Refining a nanobody against UPF0102 protein BABL1_gene_376

The nanobody covers one face of a helix, a neighbouring strand and the loop between them on UPF0102 protein BABL1_gene_376, from Candidatus Dependentiae. Its CDR1, CDR2 and framework meet the helix, while CDR3 follows the strand and loop. All structures and binding changes here are computed, not measured.

Target: MKDKITLGLEGENLVAQYLEDKGFEIIDKNYRTKYGEIDIIARNNDLISFVEVKLRQNPKFYLSDLISLSKQNKIIRTALNYTMVKGLSNYILRFDVALVEVFNDTVNINYIENAFTKLD

Starting nanobody: QVQLQESGGGLVQPGGSLRLSCAASGRTFNILGASWFRQAPGKEREFVAVAGLIYDEAFYADSVQGRFTVSRDDAKNTVYLQMNSLKPEDTAVYYCAIQVLRGGLISPAYWGQGTQVTVSA

Here is the predicted structure of the unmutated complex.
Amino acid sequence: MKDKITLGLEGENLVAQYLEDKGFEIIDKNYRTKYGEIDIIARNNDLISFVEVKLRQNPKFYLSDLISLSKQNKIIRTALNYTMVKGLSNYILRFDVALVEVFNDTVNINYIENAFTKLD
Amino acid sequence: QVQLQESGGGLVQPGGSLRLSCAASGRTFNILGASWFRQAPGKEREFVAVAGLIYDEAFYADSVQGRFTVSRDDAKNTVYLQMNSLKPEDTAVYYCAIQVLRGGLISPAYWGQGTQVTVSA
């Protein structure tokens, strides 16, 4: 069984590969500001996806248990800052969650597009 | 559609002040990003300030920090830029832009037509 730090790094790399296989270009990773951080930033056509990666060695928790409204707001704020600084304000921005589920040394990615609909 | 109209530009002497307004009309609910950009002749458009992200925090370009104040009046769907201690380097067309949250997505920016600010002796 790999340690938690190694599993976390592998989980983010697996999600990046998953996104590339779906036709996304990975344009940044681990973007940090004083407002928060974003694990993966990926682009496909006129869309930029801001992806939160959650590692779960016990994958019985649901999205509502994992991403608080406070965390969602921090991610949104960081994404707006990113696009303003990088001159990307003419893209549609989407917020996704990738659950990296580890059970009996089996790894699954449960990818949730548009995960932050409660703020609408 | 969202429509934006800037106003309040003009000619001012160095050290003077101006207040820009940006009135939004149309479908403006859930505005998350309300910002000001400027473009001097022969230069690319640059970020100036963004009003009130989710925690009421404003952010400014380094070149205007401490001199400019951005604010918003959601009841009037209006964004303001108070510009103090103006310098000739602030001469530009000023544009407002907004982004809205709709269905969990943030829209591309909607842009106004711009208002000219000229700072000269």
């Amino acid at each position: 069984m790999k340690d938690k730090i190694t599993l976390g790094l592998e989980g983010e790399n697996l999600v990046a590969q998953y996104l590339e296989d779906k036709g996304f270009e990975i344009i940044d990773k681990n973007y940090r500001t004083k407002y928060g951080e974003i694990d993966i930033i990926a682009r496909n056509n006129d869309l930029i996806s801001f992806v939160e990666v959650k590692l779960r060695q016990n994958p019985k928790f649901y999205l509502s248990d994992l991403i608080s409204l406070s965390k969602q707001n921090k991610i949104i704020r960081t994404a707006l800052n990113y696009t303003m600084v990088k001159g990307l304000s003419n893209y549609i921005l989407r917020f996704d969650v990738a659950l990296v589920e580890v059970f009996n040394d089996t790894v699954n990615i449960n990818y949730i597009e548009n995960a932050f609909t409660k703020l609408d | 559609q969202v429509q934006l109209q800037e106003s309040g530009g003009g000619l001012v002497q160095p050290g003077g002040s101006l207040r820009l307004s940006c009135a939004a009309s149309g479908r403006t609910f859930n505005i998350l990003g309300a910002s000001w950009f400027r473009q001097a002749p022969g230069k690319e458009r640059e970020f100036v300030a963004v009003a009130g992200l989710i925690y009421d925090e404003a952010f400014y370009a380094d070149s205007v920090q401490g001199r400019f104040t951005v604010s918003r009046d959601d009841a009037k769907n209006t964004v303001y830029l108070q510009m103090n201690s103006l310098k000739p380097e602030d001469t530009a067309v000023y544009y407002c832009a907004i982004q809205v949250l709709r269905g969990g997505l943030i829209s591309p920016a909607y842009w106004g037509q711009g208002t000219q600010v000229t700072v000269s002796a």

Numbering runs sequentially along each chain, not by an antibody scheme. Residues belong to the nanobody unless marked as the target's.

1. Gly103Tyr and Gly104Arg alter CDR3, where the Gly103 backbone hydrogen-bonds to target Asn114 and Asp120, and Gly104 grazes the same area. The variant is a far poorer predicted binder than the start. It cannot be placed reliably, so crowding or lost glycine flexibility is only a guess.

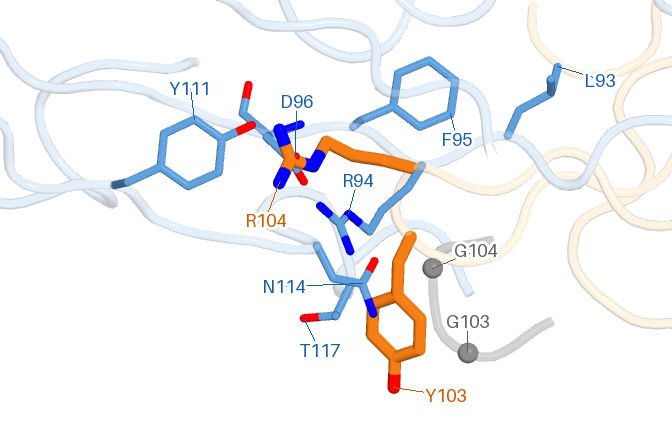
Gly103Tyr and Gly104Arg overlaid on the earlier pose, with old residues gray, new ones orange, and target residues including Arg94 and Asn114 blue. Throughout, dashed lines are the polar contacts of just the one model drawn; the text goes by what most predictions agree on, which may be fewer bonds.

2. Leu105Phe and Ile106Tyr replace a leucine resting on target Ile92 and Arg94 and an isoleucine against target Leu80, Leu93 and Phe95. Predicted affinity is much lower. No dependable complex emerges, and this round alone cannot show which ring is responsible.

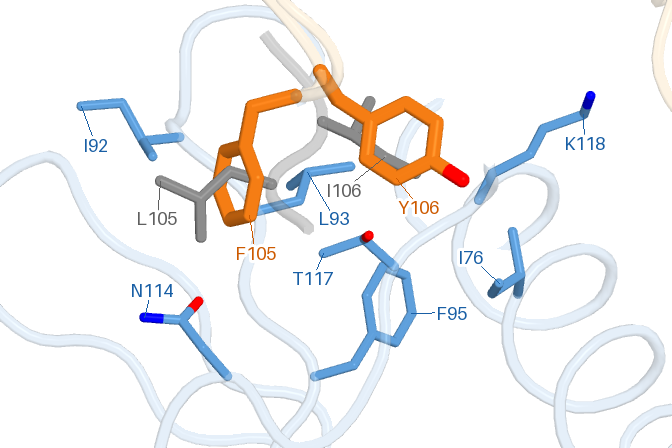
Leu105Phe and Ile106Tyr beside target Ile92, Leu93 and Phe95.

3. Tyr55Pro removes a CDR2 ring lying on target Asn73 and Arg77, while Gly104Ala enlarges the loosely engaged glycine. Together they are predicted to weaken binding. Ala104 reaches target Asn114 and Thr117, but Pro55 has no lasting contact and Gly103 loses its bond to target Asn114. These losses probably outweigh the gains.

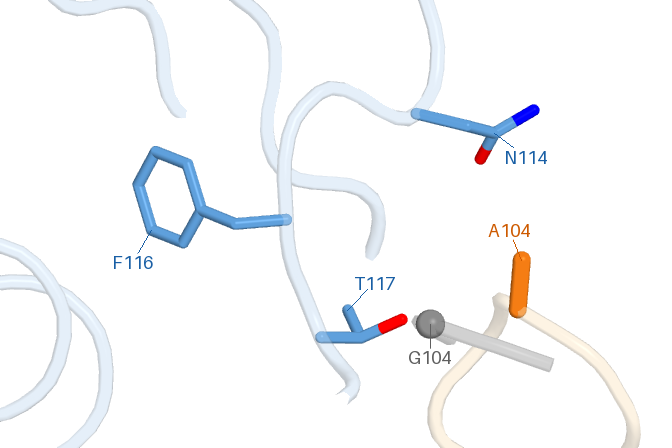
Gly104Ala beside target Asn114, Phe116 and Thr117.

4. Leu53Asp puts a charge where leucine meets target Arg77 and Leu80, and Leu105Phe again changes the residue over the strand. This is a much poorer predicted binder. Its placement is uncertain, but Leu105Phe has now appeared in two large setbacks, making it a suspect.

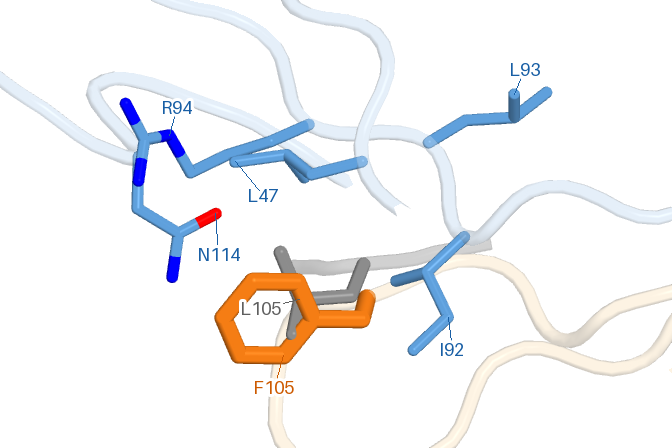
Leu105Phe near target Ile92 and Arg94.

5. Val50Arg changes a contact with target Met84, and Tyr55His shrinks the ring on target Asn73 and Arg77. Predicted affinity is lower. Arg50 still meets target Met84, but His55 only brushes target Arg77, and Trp111 loses its hydrogen bond to target Asn90. Reduced helix coverage may contribute.

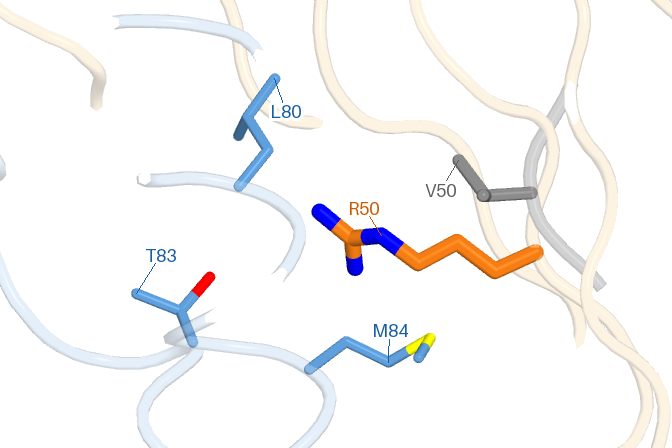
Val50Arg near target Leu80, Thr83 and Met84.

6. Asn30His and Arg102Phe change residues with little or no target contact, while Gly103Ser changes the glycine bonded to target Asn114 and Asp120. The set is predicted to weaken binding greatly. His30 and Phe102 find no stable partner, Ser103 keeps only the bond to target Asn114, and Leu53 leaves target Arg77. Even a small side chain at 103 may disturb the loop.

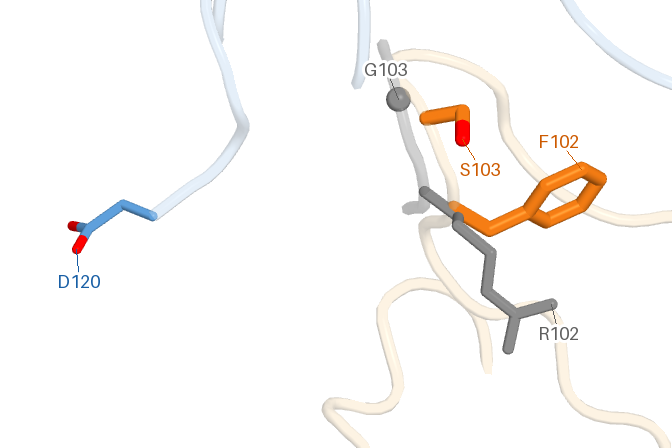
Arg102Phe and Gly103Ser with target Asp120.

7. Gly103Tyr revisits that glycine, and Ile106Val shortens the side chain against target Leu80, Leu93 and Phe95. Predicted affinity is far lower, with no trustworthy arrangement to inspect. The result fits a need for glycine at 103, although valine may also underfill its site.

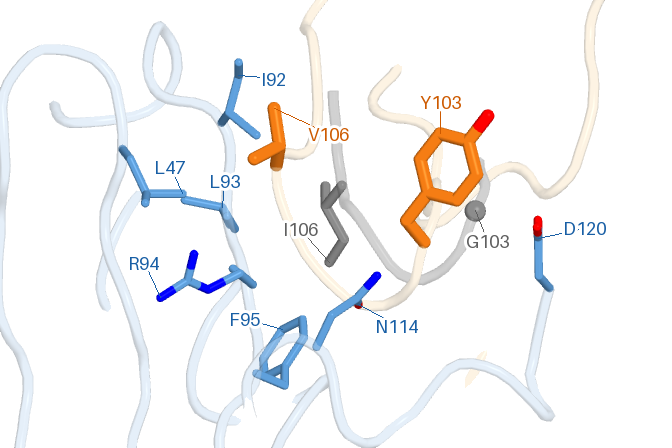
Gly103Tyr and Ile106Val overlaid on the earlier pose, near target Leu93, Phe95 and Asn114.

8. Ile54Phe enlarges a residue touching target Asn73 and Ile76, and Leu105Asp replaces the leucine on target Ile92 and Arg94. A far poorer predicted binder results, and its contacts cannot be assigned. Aspartate may be a poor substitute for nonpolar packing, even near an arginine.

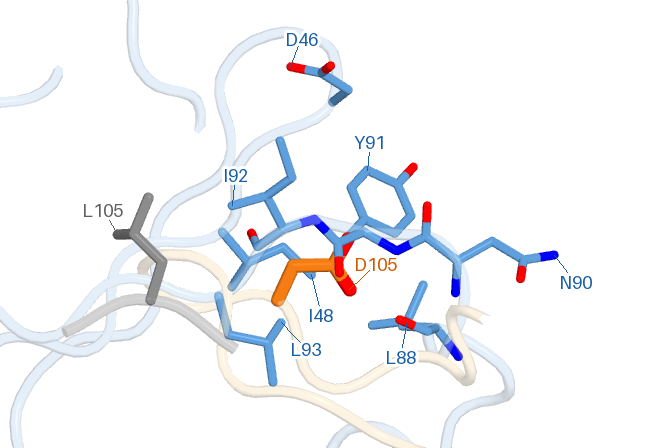
Leu105Asp overlaid on the earlier pose, near target Tyr91, Ile92 and Leu93.

9. Leu32Ile, Tyr55Phe and Gln99Arg are made on the starting design, still the running best. Leu32 touches target Leu80, Tyr55 lies on the helix, and Gln99 skims target residues including Ser89 and Leu93. Predicted affinity is higher, and this becomes the running best. Ile32 adds target Ile76, Phe55 covers target Arg77 and Leu80, and Arg99 hydrogen-bonds to the backbone of target Leu88 and Tyr91. Arginine's long reach and hydrogen-bond donors plausibly suit this loop, though its contribution is not isolated.

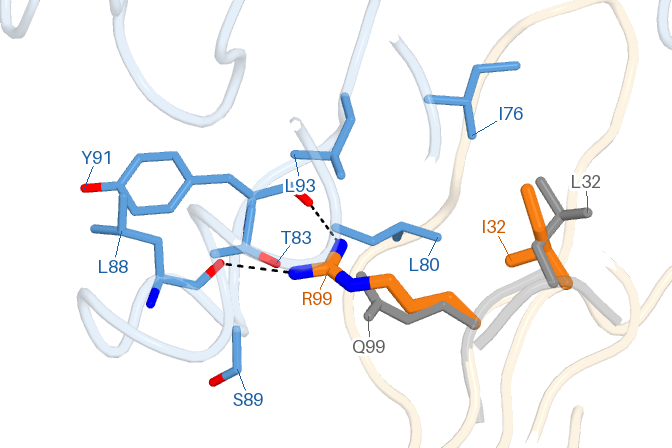
Gln99Arg and Leu32Ile with target Ile76, Leu80, Leu88 and Tyr91.

10. Phe55Trp enlarges the ring on target Arg77 and Leu80. Gly104Phe and Ser107Pro change residues that lightly touch target Asn114 and Tyr91, respectively. The combination is predicted to weaken binding sharply. Trp55 retains only target Arg77. Phe104 meets target Asn114 and Thr117, but Gly103, Ile106 and Pro108 all give up some contact, suggesting that CDR3 shifts.

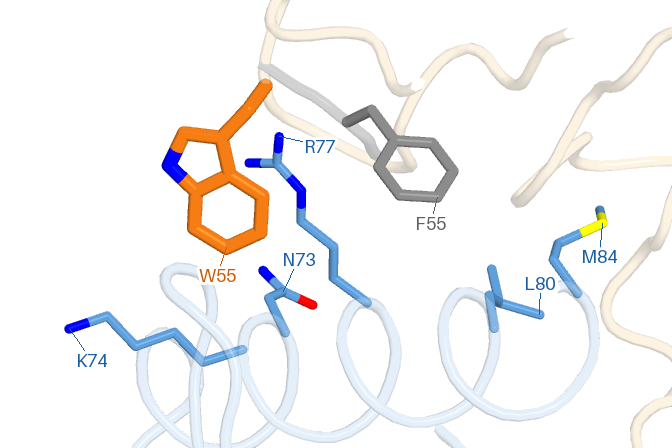
Phe55Trp near target Asn73, Arg77 and Leu80.

11. Val50Pro changes the valine on target Met84, Arg99Gly removes the side chain bonded to the target loop, and Pro108Val replaces a proline against target Asn90, Tyr91 and Ile92. Predicted affinity is much lower. Without a reliable structure, lost arginine bonds and altered backbone shape both remain possible causes.

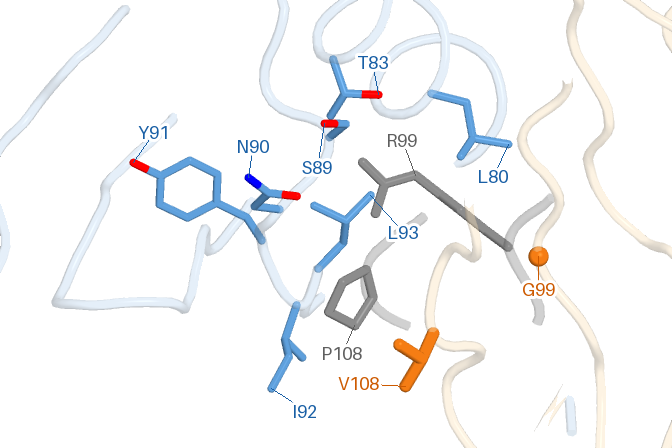
Arg99Gly and Pro108Val overlaid on the earlier pose, near target Ser89, Tyr91 and Ile92.

12. Gly33Thr and Gly52Tyr add side chains at CDR1 and CDR2 positions with no persistent target contact. The variant is a better predicted binder and becomes the running best. Both new residues settle against target Leu80, probably filling unused space over the helix. Glu57 also gains a salt bridge to target Arg77.

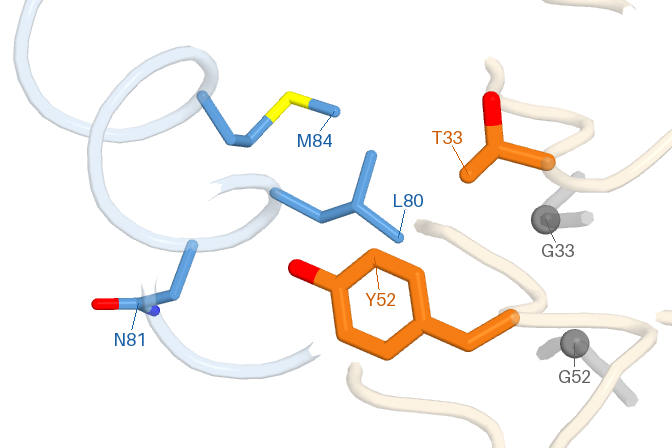
Gly33Thr and Gly52Tyr with target Leu80, Asn81 and Met84.

13. Phe55Tyr restores a hydroxyl to the ring now on target Asn73, Ile76 and Arg77, while Arg99His shortens the residue bonded to the target loop. Predicted affinity is lower. Tyr55 hydrogen-bonds to the helix backbone, but His99 merely rests on target Ser89. Losing arginine's backbone bonds is the likelier cost.

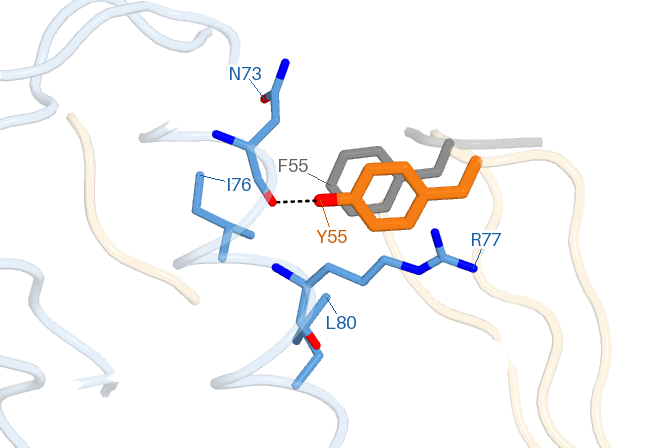
Phe55Tyr beside target Asn73, Ile76 and Arg77.

14. Gly104Asp replaces the glycine skimming target Asn114, and Ile106Tyr changes the residue against target Leu80, Leu93 and Phe95. Predicted affinity is about the same, so the running best stands. Tyr106 keeps those contacts and adds target Ile76. Asp104 meets target Asn114 as Gly103 loses its bond there, so gains and losses may cancel. Tolerance of tyrosine here casts further suspicion on Leu105Phe in round 2.

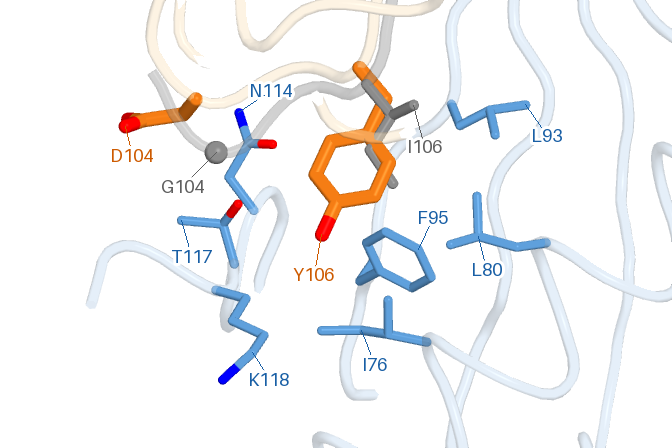
Gly104Asp and Ile106Tyr with target Ile76, Leu93, Phe95 and Asn114.

15. Glu57Asp shortens the acid paired with target Arg77, and Ala58Pro changes a neighbour with no regular contact. The pair is predicted to strengthen binding and is carried forward. A hydrogen bond from the Asp57 backbone to target Arg77 replaces the salt bridge. Tyr52 and Phe59 now engage target Asn81, and Arg99 also bonds to the backbone of target Ser89. Pro58 hardly meets the target, so any benefit from it may come from shaping CDR2.

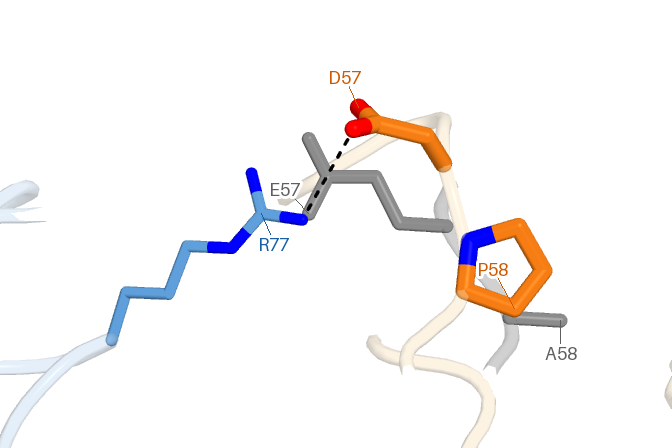
Glu57Asp and Ala58Pro beside target Arg77.

16. Asp57Asn and Pro58Leu remove the charge and the rigid ring next to target Arg77. This is a poorer predicted binder. Asn57 only grazes that arginine, Tyr52 loses its bond to target Asn81, and Phe59 leaves target Tyr35. This supports the idea that Asp57 and Pro58 together position their neighbours.

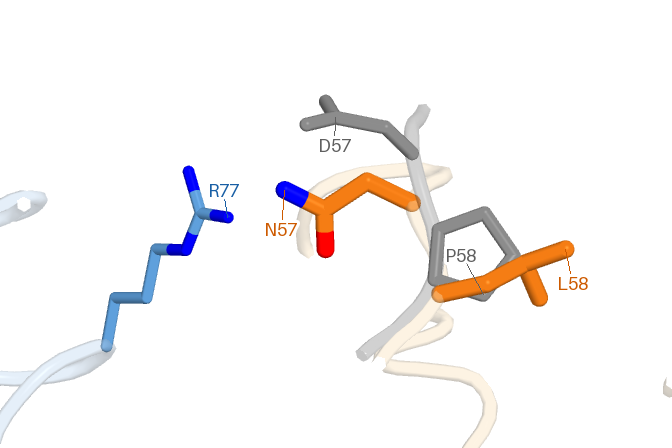
Asp57Asn and Pro58Leu beside target Arg77.

17. Thr33Phe enlarges a residue on target Leu80, Phe59Ser removes a ring on target Tyr35, Asn81 and Val85, and Arg99Asp reverses the charge facing the target loop. Predicted affinity is far lower. Phe33 adds target Ile76 and Ser59 hydrogen-bonds to target Tyr35 and Arg77, but Asp99 scarcely reaches the loop. Its inability to donate hydrogen bonds to backbone carbonyls probably matters, as may the missing Phe59 ring.

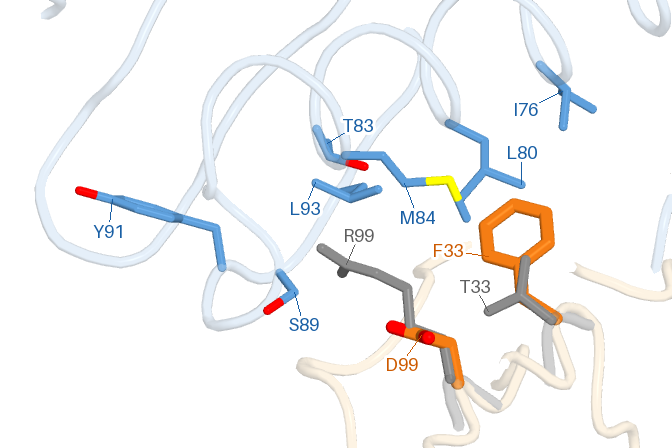
Thr33Phe and Arg99Asp with target Ile76, Leu80, Ser89 and Tyr91.

The best design overall comes from round 15 and is a far better predicted binder than the start. It carries the substitutions Leu32Ile, Gly33Thr, Gly52Tyr, Tyr55Phe, Glu57Asp, Ala58Pro and Gln99Arg.

Final nanobody: QVQLQESGGGLVQPGGSLRLSCAASGRTFNIITASWFRQAPGKEREFVAVAYLIFDDPFYADSVQGRFTVSRDDAKNTVYLQMNSLKPEDTAVYYCAIRVLRGGLISPAYWGQGTQVTVSA

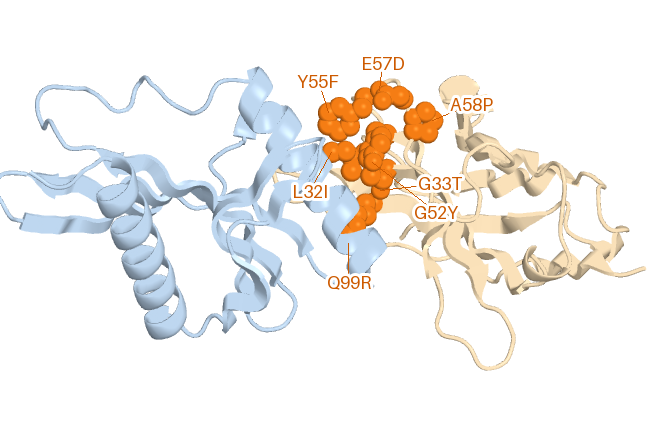
The final complex, with the target pale blue, the nanobody pale orange and side chains that differ from the start as orange spheres.

Because substitutions always come in groups here, individual preferences are inferences. On the target helix, the predictions favor broad, mostly nonpolar coverage: Thr33 and Tyr52 on target Leu80, Phe55 on target Ile76 and Arg77, and Phe37, Phe47 and Val50 around target Met84. Aspartate and proline at 57 and 58 appear to help Tyr52 and Phe59 reach target Asn81.

Along the target loop and strand, they favor a long hydrogen-bond donor, arginine, at 99 and leucine at 105. Position 106 pairs its backbone with target Leu93 and suits a sizeable packing side chain, isoleucine or possibly tyrosine. They argue against replacing Gly103, shortening Arg99, or putting a ring or an acid at 105. Side chains at 104 also warrant caution, since their new contacts repeatedly coincide with loss of the neighbouring Gly103 bond to target Asn114.